Nanobody variants against lipoprotein YgdI/YgdR-like SH3-like domain-containing protein from Enterobacteriaceae

Target: MKKAHIFASLSFVTLLLTGCTTTYVMTTTSGSTIETQGKPEQDPGTGLTKYADAYGYHRVIKSSDVKQIDKGKTVLTW

Starting nanobody (numbered sequentially, like the target): EVQLVESGGGVVQPGGSLRLSCVASRIIVSMTIMAWYRQTPGNQRDWLATIVLSGYLNYADSVKGRFTVSRDNAKNTVYLQMNSLRPEDTALYYCRDQRYDYWGQGTLVTVSS

Here is the predicted structure of the unmutated complex.
Amino acid sequence: MKKAHIFASLSFVTLLLTGCTTTYVMTTTSGSTIETQGKPEQDPGTGLTKYADAYGYHRVIKSSDVKQIDKGKTVLTW
Amino acid sequence: EVQLVESGGGVVQPGGSLRLSCVASRIIVSMTIMAWYRQTPGNQRDWLATIVLSGYLNYADSVKGRFTVSRDNAKNTVYLQMNSLRPEDTALYYCRDQRYDYWGQGTLVTVSS
């Protein structure tokens, strides 16, 4: 009982210090591999795909250059 | 300076297996995207397989099911296990650090009966 209050408080602190994200992997038409943090956002109106790269930087690629998007692994993020 | 050194190439019969190694220095293989390519004379380098930061494995259709990429972080080494080799797999095989575009010298694989 009393340890549950401490455990709940520790769990809250842990959630504030860490997160989880699902990586995705895009295969380009040239055969290159792009790993993303989170799901790429395809915009049919612009013909562009927006994504966060493996280091968290926001990038854009022509949707026509993306051959395939696969769901990757769920990883802890900082 | 970054160095990537491939090894393990050689001559094998069709249906045989080889394991290639790519030992890296001055980069950490788990902190970059590592890939294997091959090249025949007069052609562009063909992408074969990639291991990304999370450890997700991506393969070209031509080698899927026959080739396996792996990483040993303690040895700072990436491997390409090649099974069921065919004469058309004869090529110079390169490893690449895809983030900064470093390439090794290549290791020759010859598959012939």
């Amino acid at each position: 009982m009393k340890k549950a209050h401490i455990f709940a408080s520790l769990s809250f602190v842990t959630l504030l210090l860490t997160g989880c994200t699902t990586t995705y992997v895009m295969t380009t038409t040239s055969g290159s591999t792009i790993e993303t943090q989170g799901k790429p956002e395809q915009d049919p109106g612009t013909g562009l795909t927006k994504y966060a790269d493996a280091y968290g930087y926001h990038r854009v690629i022509k949707s026509s250059d993306v051959k395939q998007i696969d769901k990757g692994k769920t990883v802890l993020t900082w | 300076e970054v160095q990537l050194v491939e090894s393990g190439g050689g001559v094998v019969q069709p249906g045989g297996s080889l394991r290639l190694s790519c030992v890296a220095s001055r980069i950490i293989v788990s902190m970059t995207i590592m890939a294997w390519y091959r090249q025949t004379p007069g052609n562009q380098r063909d992408w074969l397989a990639t291991i990304v930061l999370s450890g997700y494995l991506n393969y070209a259709d031509s080698v899927k099911g026959r080739f396996t990429v792996s990483r040993d972080n303690a040895k700072n080494t990436v491997y390409l296990q090649m099974n069921s080799l065919r004469p058309e797999d004869t090529a110079l095989y390169y490893c690449r650090d895809q983030r900064y575009d470093y390439w090794g010298q290549g290791t020759l694989v010859t598959v012939s009966s």

All structures and outcomes here are computer predictions, and no binding was measured.

1. R99T is disfavored by the calculation relative to the starting design, which remains the baseline. Arg99, in the binder's CDR3, rests against target Tyr55, whereas the threonine variant cannot be placed on the target with confidence. Arginine has a long chain and a flat, charged tip that suit an aromatic ring, and threonine is probably too short to replace it.

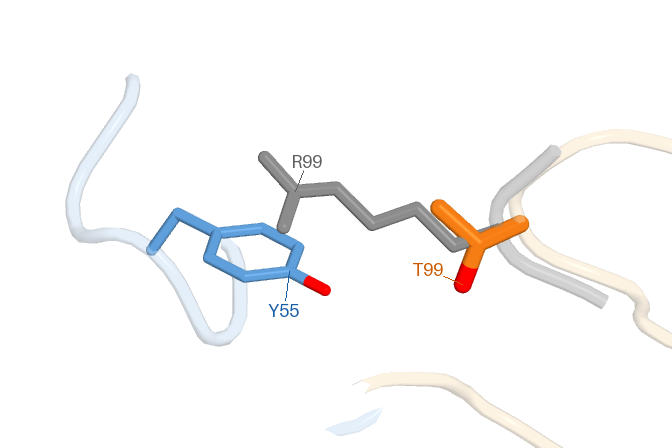
R99T beside target Tyr55, with the old side chain in gray, the new one in orange and target residues in blue. Each close-up shows one of several predicted models, with close polar atoms joined by dashes; only those that persist from model to model count as bonds in the text.

2. V52I/S54T/R99N is predicted to destabilize the complex greatly. In the baseline's CDR2, Val52 lies against target Glu35, while Ser54 hydrogen bonds to that glutamate and touches target Lys73. The variant enlarges both binder residues and shortens the side chain facing target Tyr55. Its binding mode is uncertain, and the loss cannot be assigned to any one substitution.

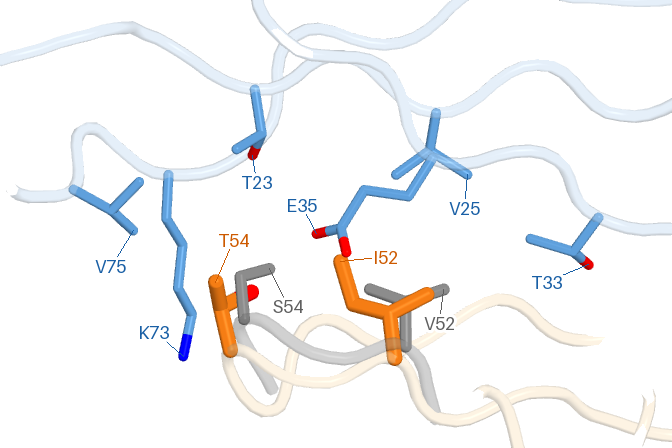
V52I and S54T overlaid on the baseline pose, near target Thr33, Glu35 and Lys73.

3. G55E/Q98H/R99V underperforms in silico and yields no reliable placement. Binder Gly55 only grazes target Lys73, but Gln98 in CDR3 hydrogen bonds to the backbone of target Thr33. Histidine may not reproduce that bond, and valine lacks the reach of Arg99. Any attraction between the new glutamate and the target lysine is not enough to rescue the combination.

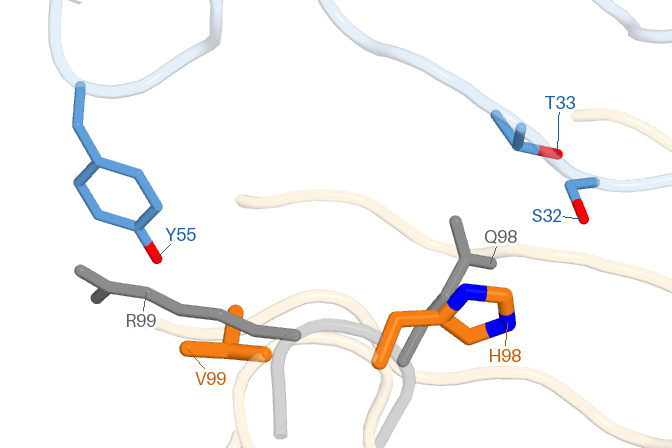
Q98H and R99V overlaid on the baseline pose, with target Ser32, Thr33 and Tyr55.

4. With S54A alone, the nanobody is expected to be a much weaker binder. Binder Ser54 engages target Glu35 through both its backbone and its side chain, and alanine removes only the hydroxyl. That is enough to leave the modelled complex poorly defined, which suggests that a side-chain hydrogen bond to the carboxylate is an important anchor.

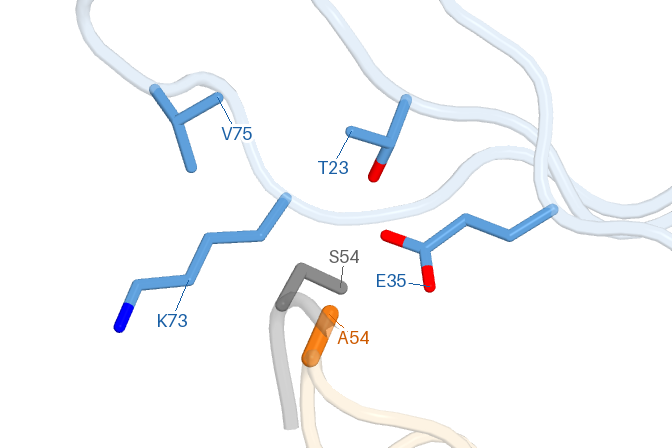
S54A among target Thr23, Glu35, Lys73 and Val75.

5. L53A is predicted to diminish binding sharply. Leu53 in CDR2 makes a backbone hydrogen bond to target Glu35 and lays its side chain against target Tyr55. Alanine could still offer the backbone bond, yet no dependable pose emerges. The likelier cause is therefore the loss of nonpolar bulk against the tyrosine.

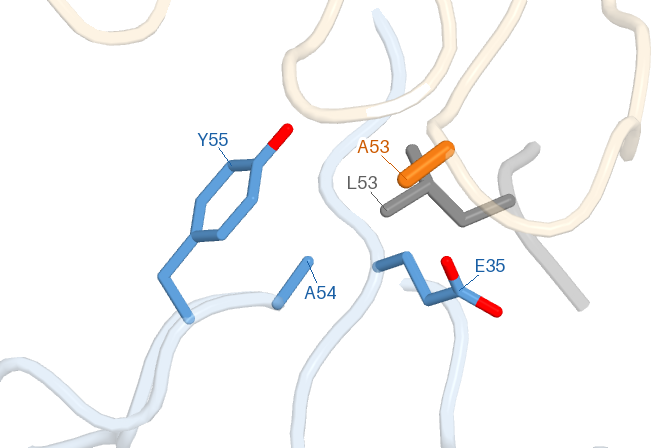
L53A with target Glu35, Ala54 and Tyr55.

6. The calculation strongly disfavors T32N/Q98E and does not settle on a docking arrangement. Thr32, in the binder's CDR1, has only marginal contact with target Tyr55. At position 98, glutamate keeps the shape of glutamine but trades its donor amide for a negative charge, a poor partner for a backbone carbonyl. This could undo the bond to target Thr33, although T32N may also contribute.

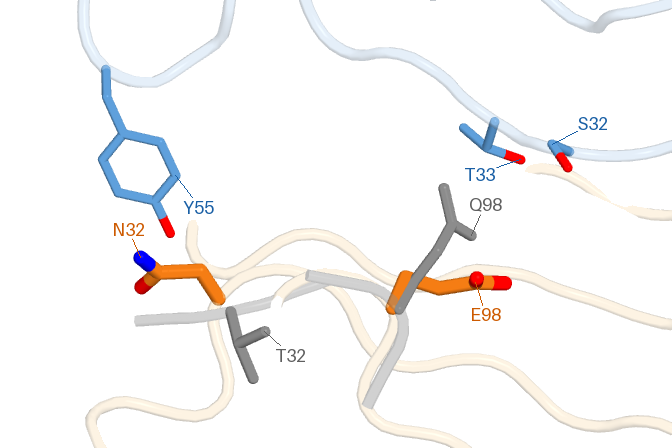
T32N and Q98E overlaid on the baseline pose, near target Ser32, Thr33 and Tyr55.

7. Q98V underperforms by a wide margin in silico. Valine is short, branched and nonpolar, so its side chain cannot make the hydrogen bond that binder Gln98 forms with the backbone of target Thr33. Since this single substitution leaves the pose in doubt, the glutamine's reach and polar tip appear to matter in their own right.

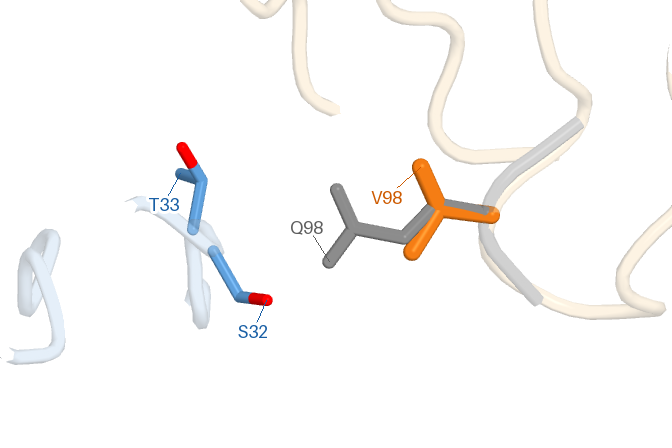
Q98V overlaid on the baseline pose, beside target Ser32 and Thr33.

8. For G55N/R99N, the prediction is a much less stable complex, with no trustworthy geometry. Binder Gly55 contributes little beyond brushing target Lys73, though glycine can allow a loop to turn in ways that other residues resist. Asparagine at 99 has less length to offer target Tyr55 than arginine does. Either effect could be responsible.

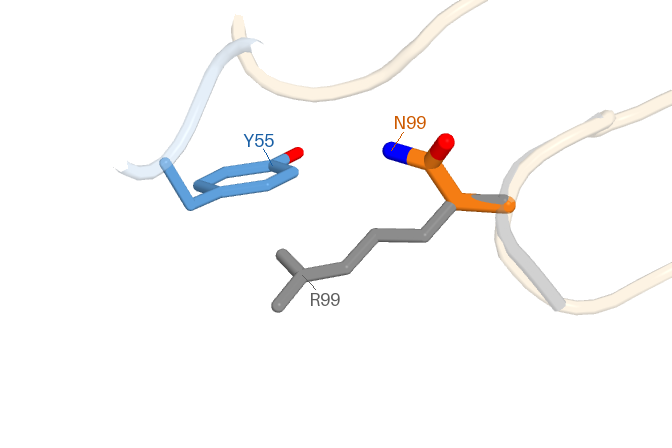
R99N overlaid on the baseline pose, next to target Tyr55.

9. Y56H/N58P/R99N is expected to be a far weaker binder, and its position on the target is unresolved. In the baseline's CDR2, Tyr56 covers target Val25 and Gly72, and Asn58 hydrogen bonds to target Thr27 and Thr33. Proline cannot supply those side-chain bonds and may distort the binder's backbone. With Tyr56 and Arg99 also replaced, its share of the loss is unknown.

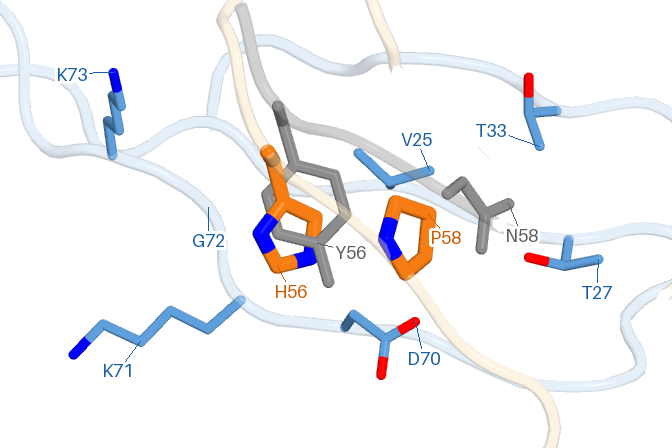
Y56H and N58P near target Val25, Thr27, Thr33 and Gly72.

10. A large drop in binding is predicted for L53V/N58E. Valine shortens the binder side chain that meets target Tyr55, while glutamate puts a longer, charged group where the neutral amide of Asn58 bonds to target Thr27 and Thr33. Both are plausible liabilities, but the model offers no credible complex in which to tell them apart.

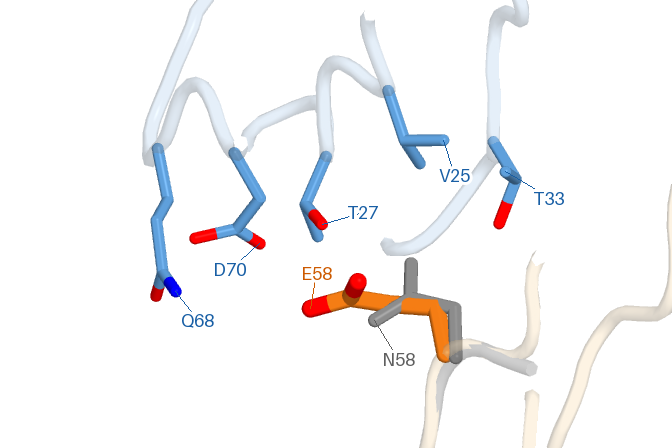
N58E overlaid on the baseline pose, with target Val25, Thr27 and Thr33.

11. L53K/Y56D/R99K is heavily disfavored by the calculation. It puts charges in place of binder Leu53, which contacts target Tyr55, and binder Tyr56, which covers target Val25 and Gly72. Shielding those charges from water would probably be costly, and the aspartate might also be repelled by target Glu35. Lysine keeps the charge of Arg99 but not its flat tip. The resulting pose is too uncertain to test these explanations.

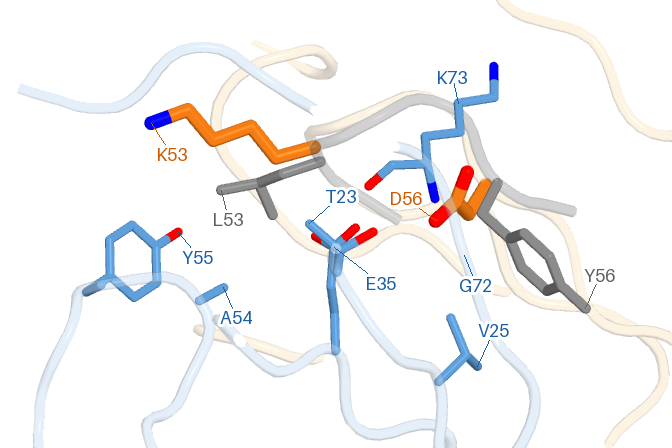
L53K and Y56D overlaid on the baseline pose, near target Val25, Glu35, Tyr55 and Gly72.

12. V52T/S54T is predicted to stabilize the complex and becomes the baseline. Binder Thr52, similar in shape to valine, keeps the contact with target Glu35 and adds a hydrogen bond to it. Binder Thr54 preserves the serine's bonds to Glu35, now also presses against that residue, and gains a backbone hydrogen bond to target Lys73. The pair seems to work by surrounding the carboxylate with hydroxyls without giving up packing. S54T also appeared in variant 2, so that loss probably involved its companions, V52I and R99N.

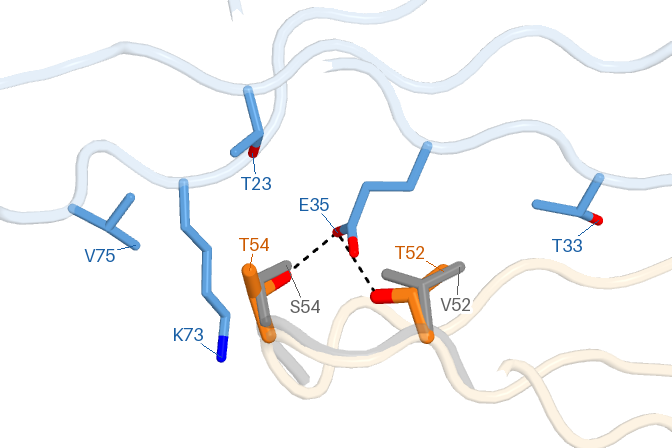
V52T and S54T with target Thr33, Glu35, Lys73 and Val75.

13. Against the new baseline, T32D/Q98Y/R99L underperforms badly in silico and has no well-defined binding mode. Aspartate adds a charge at binder position 32, on the fringe of target Tyr55, and leucine replaces the arginine that lies against that ring. Tyrosine at 98 is much bulkier than glutamine and may not fit beside the backbone of target Thr33. The individual effects cannot be separated.

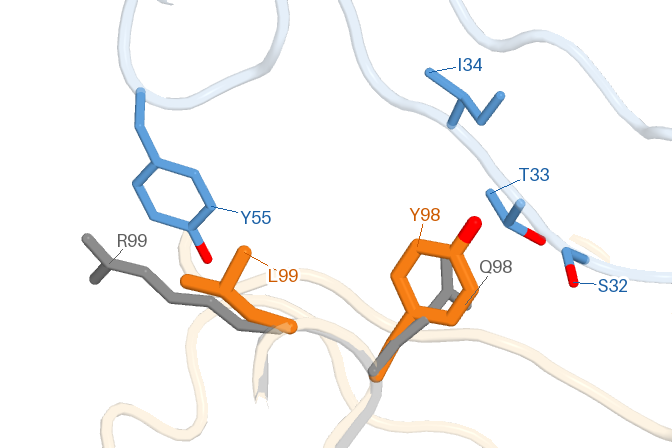
Q98Y and R99L overlaid on the baseline pose, near target Thr33, Ile34 and Tyr55.

14. T54D/G55K/Y56F is predicted to destabilize the complex severely. Aspartate replaces the binder hydroxyl that bonds to target Glu35, potentially setting like charges side by side, and lysine at binder position 55 could similarly repel target Lys73. Phenylalanine keeps the ring that covers target Val25 and Gly72. Charge repulsion is a reasonable guess, but the variant cannot be docked reliably.

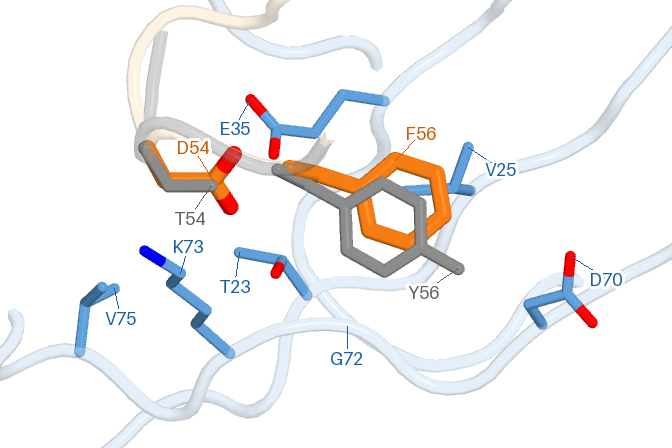
T54D and Y56F overlaid on the baseline pose, with target Val25, Glu35, Gly72 and Lys73.

15. On its own, Y56R is expected to make a far weaker binder, with no convincing pose. The baseline tyrosine lies over target Val25 and Gly72, a small nonpolar patch next to Lys73. A long, positively charged side chain apparently suits this spot poorly, even with target Glu35 nearby.

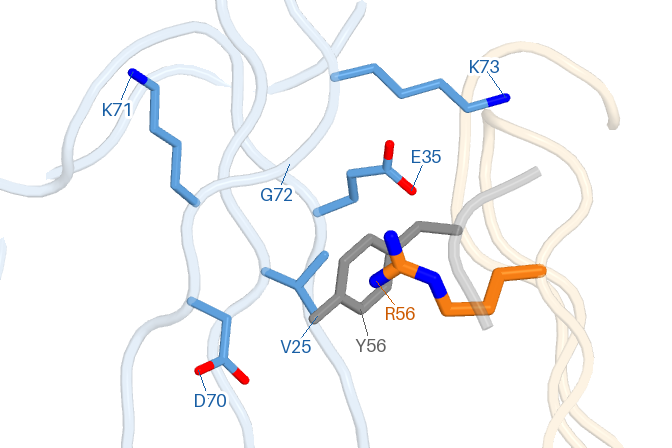
Y56R near target Val25, Glu35, Gly72 and Lys73.

16. T50S/Y56N/R99Q is favored by the calculation and is carried forward as the baseline. Binder Asn56 still contacts target Val25 and Gly72, and it adds hydrogen bonds to target Thr23, Glu35 and the backbone of Lys73. Ser50 in CDR2 retains the threonine's bond and contact with target Thr33, Gln99 still meets target Tyr55, and binder Asn58 now touches target Val25. Backbone bonds are lost from binder Leu53 to Glu35 and from binder Thr54 to Lys73. The new network around Asn56 is the most plausible source of the gain, although the three substitutions are not separated here.

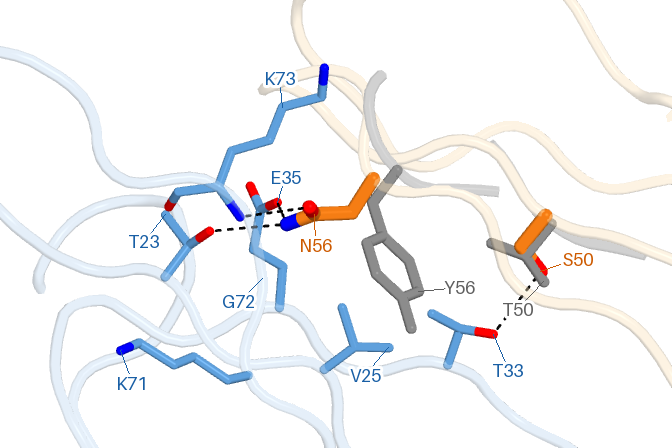
T50S and Y56N among target Thr23, Val25, Thr33, Glu35, Gly72 and Lys73.

17. S50T/T54S/N56Y, which restores three starting residues, is predicted to diminish binding substantially. Binder Tyr56 covers target Val25 and Gly72 but makes none of the asparagine's hydrogen bonds. Ser54 keeps a side-chain bond to target Glu35 and forms backbone bonds to Glu35 and Lys73, yet lacks the threonine's packing against Glu35 and Val75. Thr50 engages target Thr33 much as serine does. Elsewhere, binder Leu53 regains its backbone bond to Glu35, while binder Ile33 and Asn58 lose contact with target Thr33 and Val25, respectively. The added backbone bonds apparently do not repay the lost side-chain interactions, and the baseline stands.

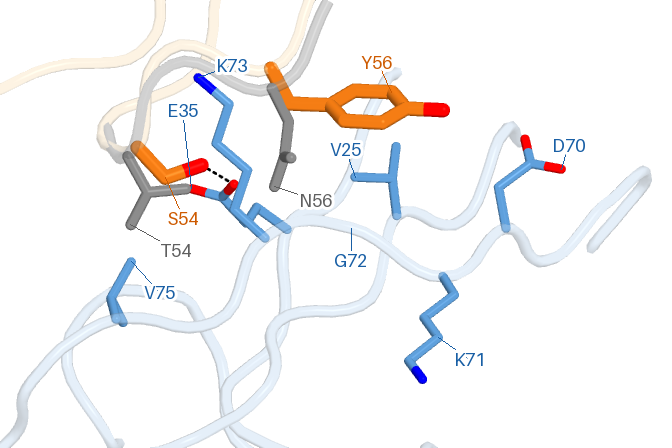
T54S and N56Y with target Val25, Glu35, Gly72, Lys73 and Val75.

18. Q99R is predicted to boost binding greatly and is kept. Glutamine and arginine at this binder position both contact target Tyr55, so the contacts alone do not explain the size of the gain. A cation–π interaction with the ring is one possibility, consistent with the loss for R99T. The result also suggests that variant 16 improved in spite of R99Q.

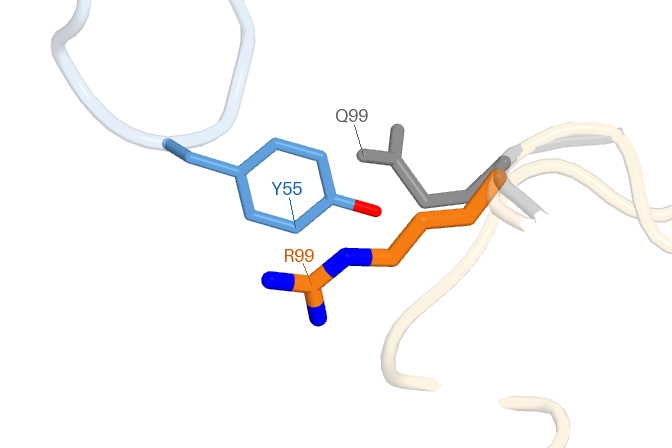
Q99R beside target Tyr55.

The best design overall is variant 18, which differs from the start by T50S/V52T/S54T/Y56N, all in CDR2. It far outperforms the starting nanobody in silico, and its interface is modelled with confidence.

Final nanobody: EVQLVESGGGVVQPGGSLRLSCVASRIIVSMTIMAWYRQTPGNQRDWLASITLTGNLNYADSVKGRFTVSRDNAKNTVYLQMNSLRPEDTALYYCRDQRYDYWGQGTLVTVSS

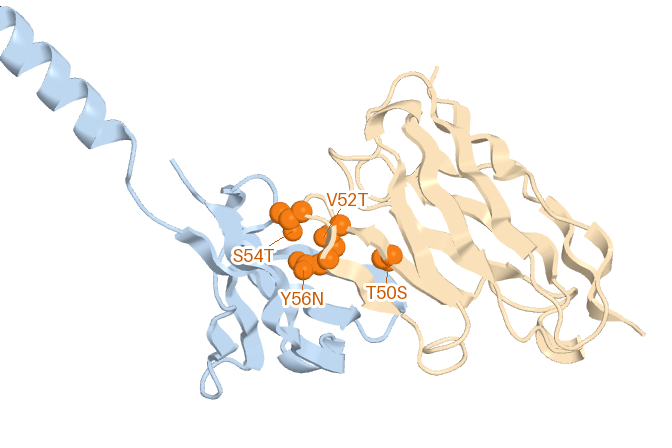
The whole final complex, with the target in pale blue, the binder in pale orange and side chains that differ from the start as orange spheres.

The predictions favor a binder that surrounds target Glu35 with neutral hydrogen-bond donors. Threonines at binder positions 52 and 54 supply hydroxyls along with packing, and Thr54 also reaches target Val75. Position 56 does best in the designs carrying asparagine, whose compact amide links target Thr23, Glu35 and the Lys73 backbone while staying against Val25 and Gly72.

Around target Thr33, the calculations favor keeping polar side chains of the right length: a small hydroxyl at binder position 50, Asn58 bridging target Thr27 and Thr33, and Gln98 reaching the backbone. Target Tyr55 is best served by the nonpolar bulk of binder Leu53, which also touches target Ala54, and by arginine at 99. Further contacts in the final model come from binder Met31, whose backbone bonds to target Tyr55, binder Ile33 against target Thr33 and Ile34, and framework Trp47 against target Gly31. None of these three is varied.

The single substitutions argue against removing the hydroxyl at 54, trimming Leu53 to alanine, replacing Gln98 with valine, putting arginine at 56 or exchanging Arg99 for a shorter polar residue. Acidic residues at 54, 56, 58 and 98, proline at 58 and replacements for Gly55 are also disfavored, though less certainly, because each appears only alongside other substitutions.